The target was the transcription negative regulator ChrR from Pseudomonadota.

Target sequence: MTEGKSWDVDLDAALTPNGRDWQPFREGIEVSWIYRAENGGSSAAFLRYAPGATVPRHRHAGYEHILILNGSQIDDNGVHGAGTMMVSPPGTGHAVVSEEGCVVLAVWEKPVEFL

Starting minibinder sequence: SAKEQARELIEHFRRRAEQARRALERMERSGEPNSTPAARERARAQMAIYNGLVSYTRTQARRRGIPLN

Modelled complex:
């Protein structure tokens, strides 16, 4: 019985330069997958943005949950700093810039759709 | 209100965790197609992440003095 086993998000490992295996994701952005479905399903990962990195406008086909661990992101709704939990329902969209860089936990129920 | 927003977020993550739990249960039934060890492990990780987000939200509410009980 696995009842009562908690799952801890290891935020320190994501904030430590070599605390996880990072690989390229987009220009200026690295990813460290926690889990990744291969057929358009759900995924979760840490993302590490270099200063100035951007994500072009995209639409959320499912829920996107972003917990900002370090730094900040700027989108249509303003500046979001460390400790912010951003919940984006299906059908919403935005473009993102991280001027100072950031590390986030991202949880996607479906892959985003770039426009 | 901050109290209502925190409760709504906790309920949201609890529903996501329950949906993941139900998906895992389906994969564990006899004769289920696509029930691979990798698929089951991903479902367990998804459950764990959403339950972790419930706990995180409760902790942040407590740190900010927002009673949830």
């Amino acid at each position: 019985m696995t009842e009562g086993k908690s799952w801890d998000v290891d935020l320190d490992a994501a904030l430590t330069p070599n605390g996880r295996d990072w690989q390229p994701f987009r220009e200026g952005i690295e990813v460290s997958w926690i889990y990744r479905a291969e057929n358009g399903g759900s995924s979760a990962a840490f993302l590490r943005y270099a200063p100035g990195a951007t994500v072009p406008r995209h639409r959320h086909a499912g829920y996107e949950h972003i917990l900002i661990l370090n730094g900040s992101q700027i989108d249509d709704n303003g500046v979001h700093g460390a400790g912010t939990m951003m919940v984006s329902p299906p059908g919403t969209g935005h473009a993102v810039v991280s001027e100072e860089g950031c590390v986030v936990l991202a949880v996607w129920e479906k892959p985003v759709e770039f426009l | 209100s901050a109290k209502e927003q925190a409760r709504e977020l906790i309920e949201h993550f609890r529903r996501r965790a329950e949906q993941a739990r139900r998906a895992l249960e389906r994969m564990e039934r006899s004769g289920e197609p696509n029930s691979t060890p990798a698929a089951r492990e991903r479902a367990r990780a998804q459950m764990a992440i959403y339950n972790g987000l419930v706990s995180y939200t409760r902790t942040q509410a407590r740190r900010r003095g927002i009673p949830l009980n």

All structures and outcomes below were computed, so each verdict on binding reflects a prediction and no laboratory measurement.

## Design 1: p.Tyr56Asn

The p.Tyr56Asn variant appeared, in prediction, to bind less strongly than the running best, then the starting design. Tyr56, in the binder's second helix, had rested against target Leu67, whereas the variant could not be placed reliably. A short, polar amide was probably a poor substitute for an aromatic ring beside leucine. The change was dropped.

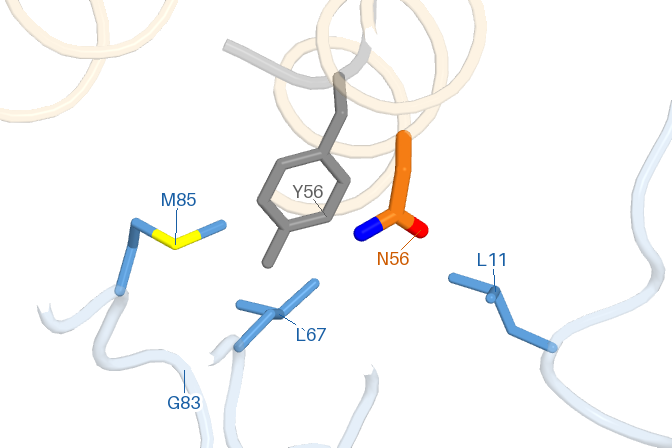
The p.Tyr56Asn site with target Leu11, Leu67, Gly83 and Met85, showing the old side chain in gray, the new in orange and target residues in blue. Each close-up shows one of several predicted models, with close polar atoms joined by dashes; some don't hold up in repeat predictions, and the text doesn't count them.

## Design 2: p.Arg42Tyr

The change p.Arg42Tyr left the binder's predicted hold far tighter. In the second helix, Arg42 had lain against target Tyr35 and Ala37. Tyrosine kept both contacts, added target Arg36 and hydrogen-bonded to the backbone of target Ser42. Its rigid ring and polar tip plausibly suited this strand edge better than a flexible, charged chain. Elsewhere, binder His12 switched its hydrogen bond from target His65 to Glu109, and binder Leu53 reached target Trp7. This became the running best.

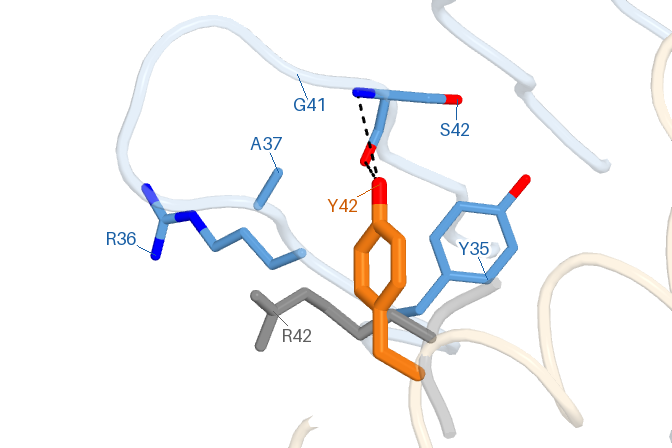
The p.Arg42Tyr site with target Tyr35, Arg36, Ala37 and Ser42.

## Design 3: p.Tyr56Phe

Predicted binding after p.Tyr56Phe was much weaker. Binder Tyr56 had by now been touching target Leu67 and Met85 and hydrogen-bonding to the backbone of target Gly83. Phenylalanine lacked the hydroxyl for that bond, which may have mattered in this background, but the variant gave no dependable complex in which to check. Tyrosine was retained.

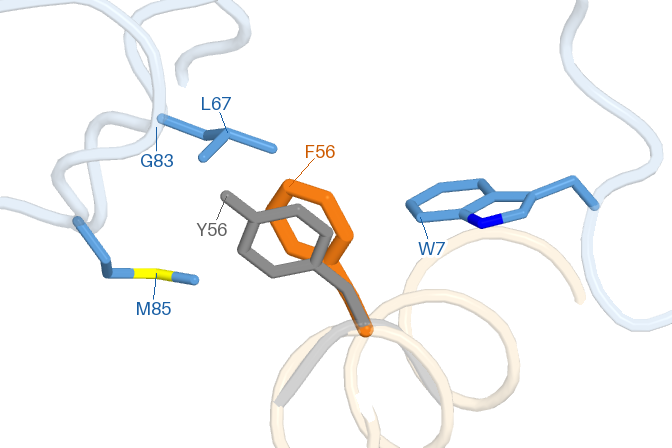
The p.Tyr56Phe variant overlaid on the earlier pose, with target Leu67, Gly83 and Met85.

## Design 4: p.Tyr56Asn

Evaluated again, now alongside binder Tyr42, p.Tyr56Asn gave a far looser predicted binder than the running best. Its position on the target was again uncertain. Asparagine was presumably too small and polar to cover target Leu67 and Met85 as the ring had, and the change was discarded.

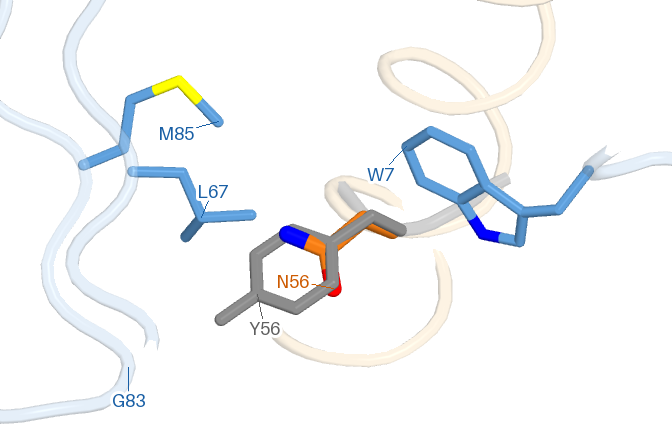
The p.Tyr56Asn variant overlaid on the earlier pose, with target Leu67, Gly83 and Met85.

## Design 5: p.Gly52Trp and p.Arg64Lys

With p.Gly52Trp and p.Arg64Lys together, the running best was outperformed in predicted binding. Binder Gly52, in the second helix, had offered only a backbone hydrogen bond to target Ser6. Tryptophan instead spread across target Val9, Leu11, Leu67 and Leu105, a nonpolar group well suited to a large ring. Binder position 64 had no persistent contact with either side chain. The new packing was therefore the likelier explanation, although neither change was tested alone. Both were carried forward.

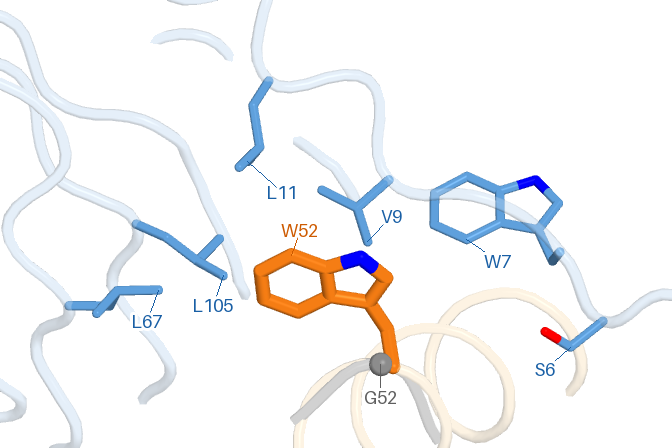
The p.Gly52Trp site with target Ser6, Val9, Leu11, Leu67 and Leu105.

## Design 6: p.Tyr42Met

Placed in the running best, p.Tyr42Met shifted predicted binding sharply for the worse. Methionine touched only target Ala37, giving up tyrosine's contacts with target Tyr35 and Arg36 and its bond to the Ser42 backbone. Binder Gln46 also lost target Tyr35. As with the original arginine, a flexible chain seemed to serve less well than a hydroxyl-bearing ring, so Tyr42 stayed.

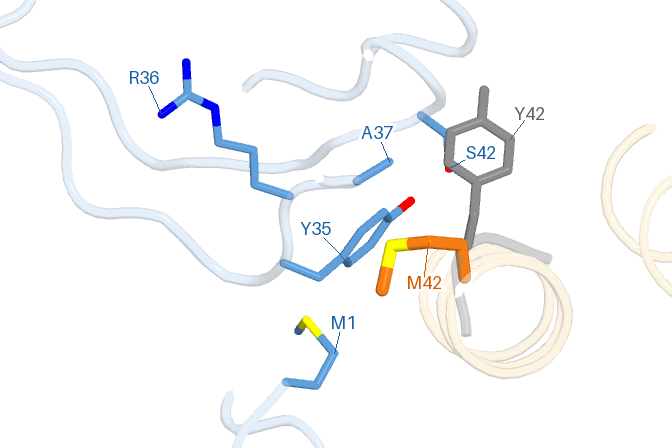
The p.Tyr42Met site, with the old binder overlaid on the new pose, beside target Tyr35, Arg36, Ala37 and Ser42.

## Design 7: p.Ala45Ile

The p.Ala45Ile variant seemed, by computation, to bind far less strongly than the running best. Ala45, in the binder's second helix, had sat against target Tyr35, and no trustworthy arrangement emerged with isoleucine. A bulky, branched side chain may have crowded a spot where the helix approached the target closely. Alanine was kept.

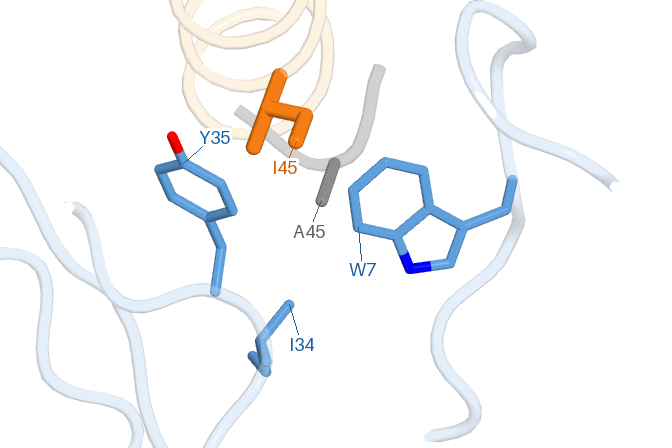
The p.Ala45Ile site with target Trp7, Ile34 and Tyr35.

## Design 8: p.Phe13Ile

The change p.Phe13Ile loosened the modelled hold on the target. Phe13, in the binder's first helix, had touched target His65 and Met85, but isoleucine reached only His65. It thus gave up a contact without adding any polar interaction, a loss that a new contact between binder Ile49 and target Val107 apparently did not offset. The change was not adopted.

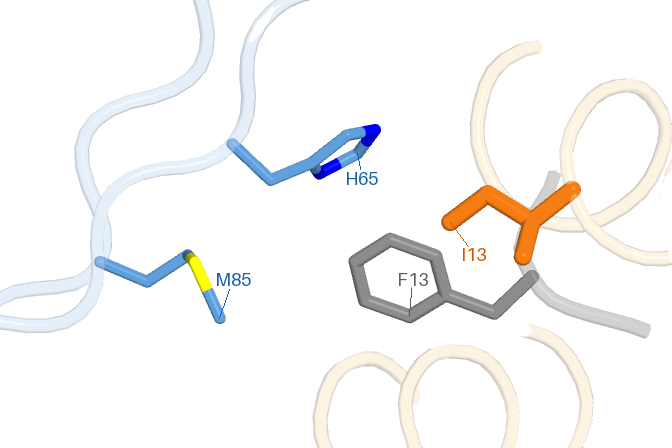
The p.Phe13Ile site with target His65 and Met85.

## Design 9: p.Gln46Lys and p.Trp52Tyr

Binding after p.Gln46Lys and p.Trp52Tyr was predicted to be much weaker. Binder Gln46 had leaned on target Tyr35, and binder Trp52 on target Val9, Leu11, Leu67 and Leu105, but the variant found no reliable placement. Lysine introduced a charge, while tyrosine brought a hydroxyl into nonpolar surroundings. Either could have been responsible, and both were dropped.

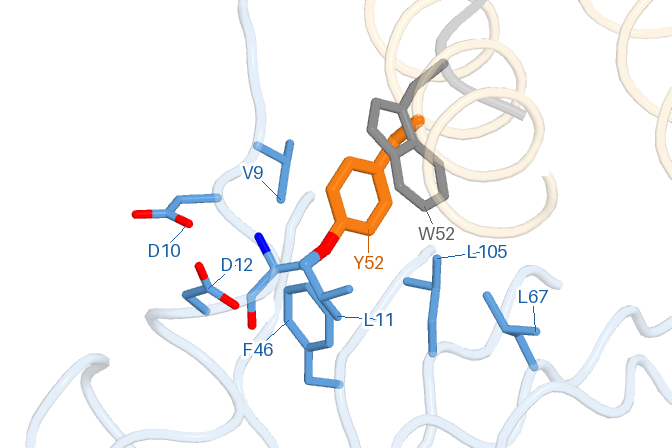
The p.Trp52Tyr site with target Val9, Leu11, Leu67 and Leu105.

## Design 10: p.His12Val and p.Trp52Val

When p.His12Val and p.Trp52Val were evaluated together, the result was a far looser predicted binder. His12, in the binder's first helix, had touched target Tyr63 and hydrogen-bonded to target Glu109. Valine could not supply that side-chain bond, and at binder position 52 it offered much less surface than tryptophan. It also favors helices only weakly. With the modelled complex uncertain, these explanations could not be separated. Neither change was kept.

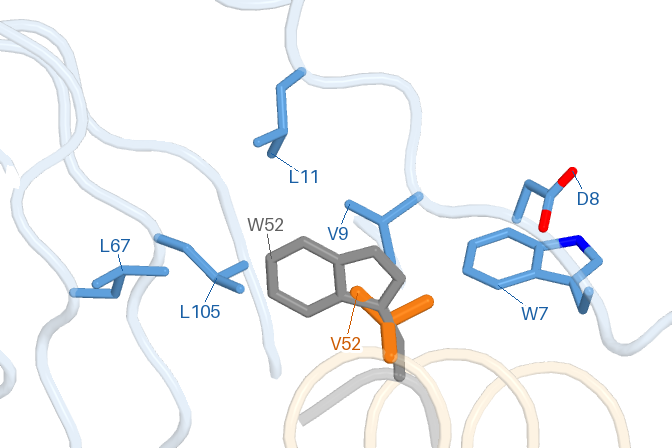
The p.Trp52Val change overlaid on the earlier pose, with target Val9, Leu11, Leu67 and Leu105.

## Design 11: p.Phe13Glu

Once p.Phe13Glu was made, the running best was surpassed in predicted binding. Like isoleucine, glutamate lost phenylalanine's contact with target Met85, but it both lay against target His65 and hydrogen-bonded to it. This suggested that a polar partner for the histidine was worth more than nonpolar bulk. Binder Leu9 also gained target Tyr63 and Val87, while binder His12 exchanged its bond to target Glu109 for simple contact and binder Trp52 lost target Leu11. This became the running best.

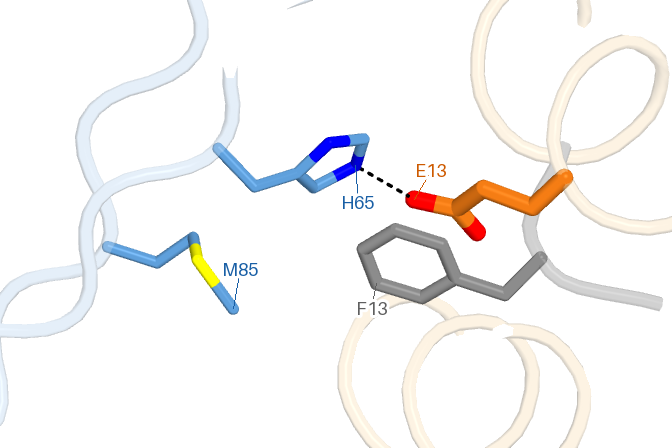
The p.Phe13Glu site with target His65 and Met85.

## Design 12: p.Ser30Gly and p.Gln60Arg

Introduced into the running best, p.Ser30Gly and p.Gln60Arg left predicted binding about where it was. Binder loop position 30 made no lasting contact before or after. In the second helix, Arg60 hydrogen-bonded to the backbone of target Met85, where glutamine had been unengaged, but binder Tyr56 lost its bond to target Gly83. Binder Gln46 and Trp52 gained contacts with target Ser42 and Met85, respectively, without evident benefit. The pair was set aside.

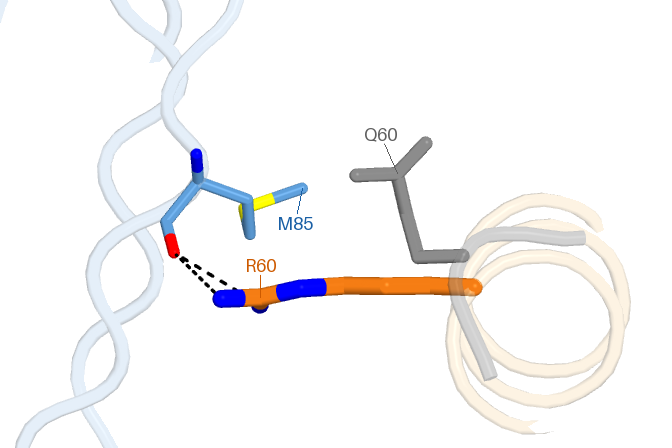
The p.Gln60Arg site with target Met85.

## Design 13: p.Ile49Val

The p.Ile49Val variant appeared to bind about as strongly as the running best in the model. Ile49, in the binder's second helix, had nestled among target Trp7, Ile34, Tyr35 and Val107. Valine, one carbon smaller, kept all but Ile34, and binder Ala45 lost target Trp7. The remaining nonpolar packing seemed sufficient, but with no gain, isoleucine stayed.

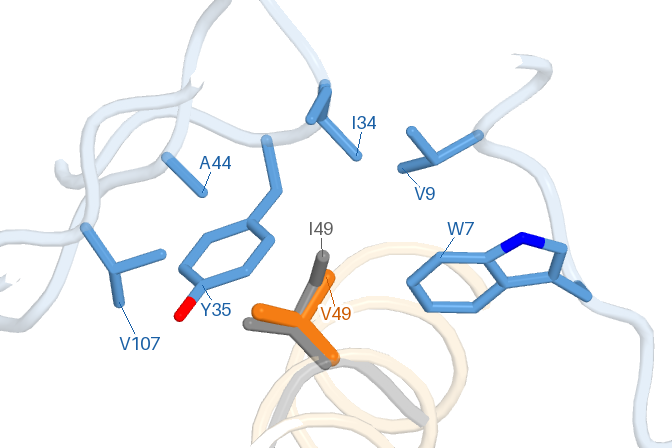
The p.Ile49Val site with target Trp7, Ile34, Tyr35 and Val107.

## Design 14: p.Gln60Arg

On its own, p.Gln60Arg left the predicted hold essentially as it was. Binder Arg60 again bonded to the backbone of target Met85, binder Trp52 gained that same residue, and the bond from binder Tyr56 to target Gly83 disappeared. These shifts therefore did not require the loop change, and one hydrogen bond may simply have replaced another. Gln60 was retained.

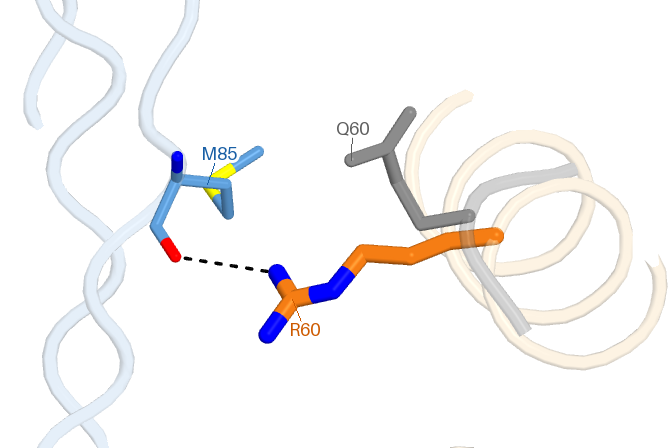
The p.Gln60Arg site, changed alone, with target Met85.

## Design 15: p.Tyr56Phe

Predicted binding after p.Tyr56Phe was this time about the same. Phenylalanine preserved the contacts with target Leu67 and Met85 and lost only the bond to the Gly83 backbone. The severe penalty in design 3 thus did not mean that the hydroxyl was always needed. The changes adopted since then may have made it dispensable, though the contacts did not establish this. Tyrosine remained.

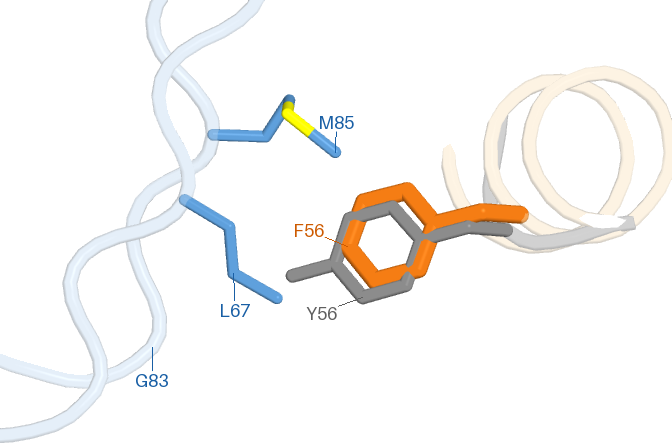
The p.Tyr56Phe site with target Leu67, Gly83 and Met85.

## Design 16: p.Glu18Asp and p.Ile49Val

Evaluation of p.Glu18Asp with p.Ile49Val yielded a predicted binder about as tight as the running best. Position 18, in the binder's first helix, had no stable target contact in either form. Binder Val49 kept target Tyr35 and Val107, lost Trp7 and Ile34, and gained Ala44, while binder Trp52 regained target Leu11. The site again seemed to tolerate a smaller nonpolar residue. Neither change was carried forward.

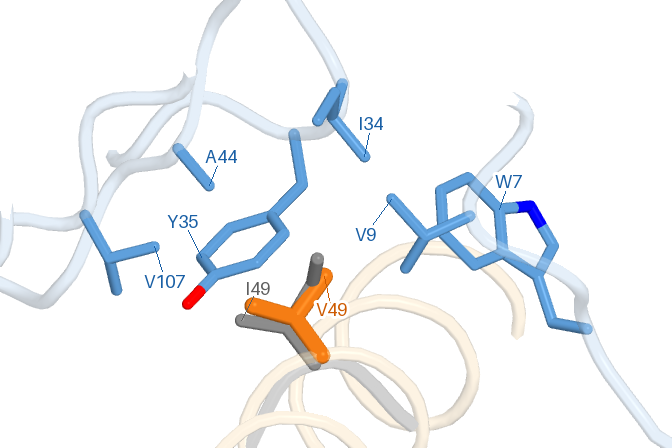
The p.Ile49Val site with target Trp7, Ile34, Tyr35, Ala44 and Val107.

## Design 17: p.His12Phe and p.Trp52Gly

With p.His12Phe and p.Trp52Gly in place, the running best was roughly matched in predicted binding. Binder Phe12 kept histidine's contacts with target Tyr63 and Glu109 and added target His65. Binder Gly52 gave up target Leu67 and Leu105 and only grazed target Trp7, which moved from contact with binder Ala45 and Ala48 to binder Tyr56. Phenylalanine may have compensated for the missing tryptophan, or tryptophan may have mattered less by this stage; the paired changes could not distinguish these readings. The running best stood.

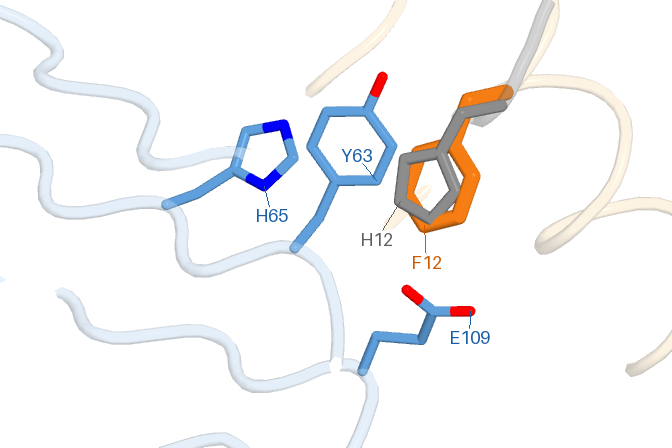
The p.His12Phe site with target Tyr63, His65 and Glu109.

## The overall best design

Design 11 was the best overall, carrying p.Phe13Glu, p.Arg42Tyr, p.Gly52Trp and p.Arg64Lys. It was predicted to bind far better than the starting design, and its interface was modelled with confidence.

Final sequence: SAKEQARELIEHERRRAEQARRALERMERSGEPNSTPAAREYARAQMAIYNWLVSYTRTQARRKGIPLN

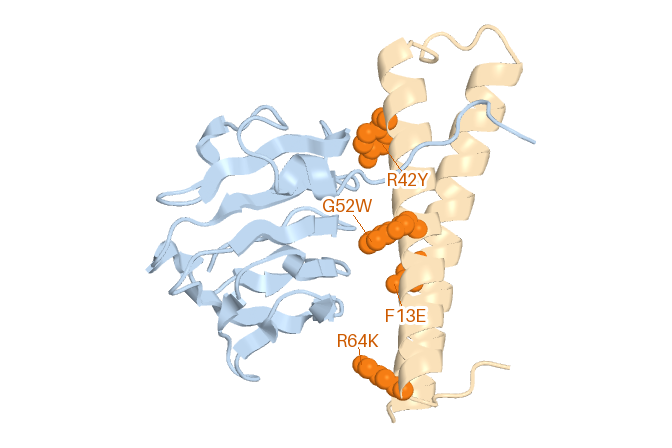
The final complex, with the target pale blue, the binder pale orange and side chains differing from the start as orange spheres.

## What the predictions favored

Along the binder's second helix, the predictions most clearly favored tyrosine at position 42, against target Tyr35, Arg36 and Ala37 and bonded to the Ser42 backbone. They favored small alanine at 45 and accepted isoleucine or valine at 49, beside target Tyr35 and Val107. Tryptophan at 52 suited target Leu67 and Leu105, although it was never varied alone and glycine was tolerated alongside Phe12. Position 56 called for an aromatic ring over target Leu67 and Met85, with tyrosine safer across backgrounds than phenylalanine.

On the first helix, they favored glutamate at 13 as a hydrogen-bond partner for target His65. The designs that fared well kept a ring at 12 beside target Tyr63, and Arg16, never varied, formed a salt bridge with target Glu109.

The predictions argued against isoleucine at binder positions 13 and 45, methionine or arginine at 42, and asparagine at 56. Lys46 with Tyr52, and Val12 with Val52, were disfavored as pairs. The changes tried at 18, 30 and 60 offered no predicted gain.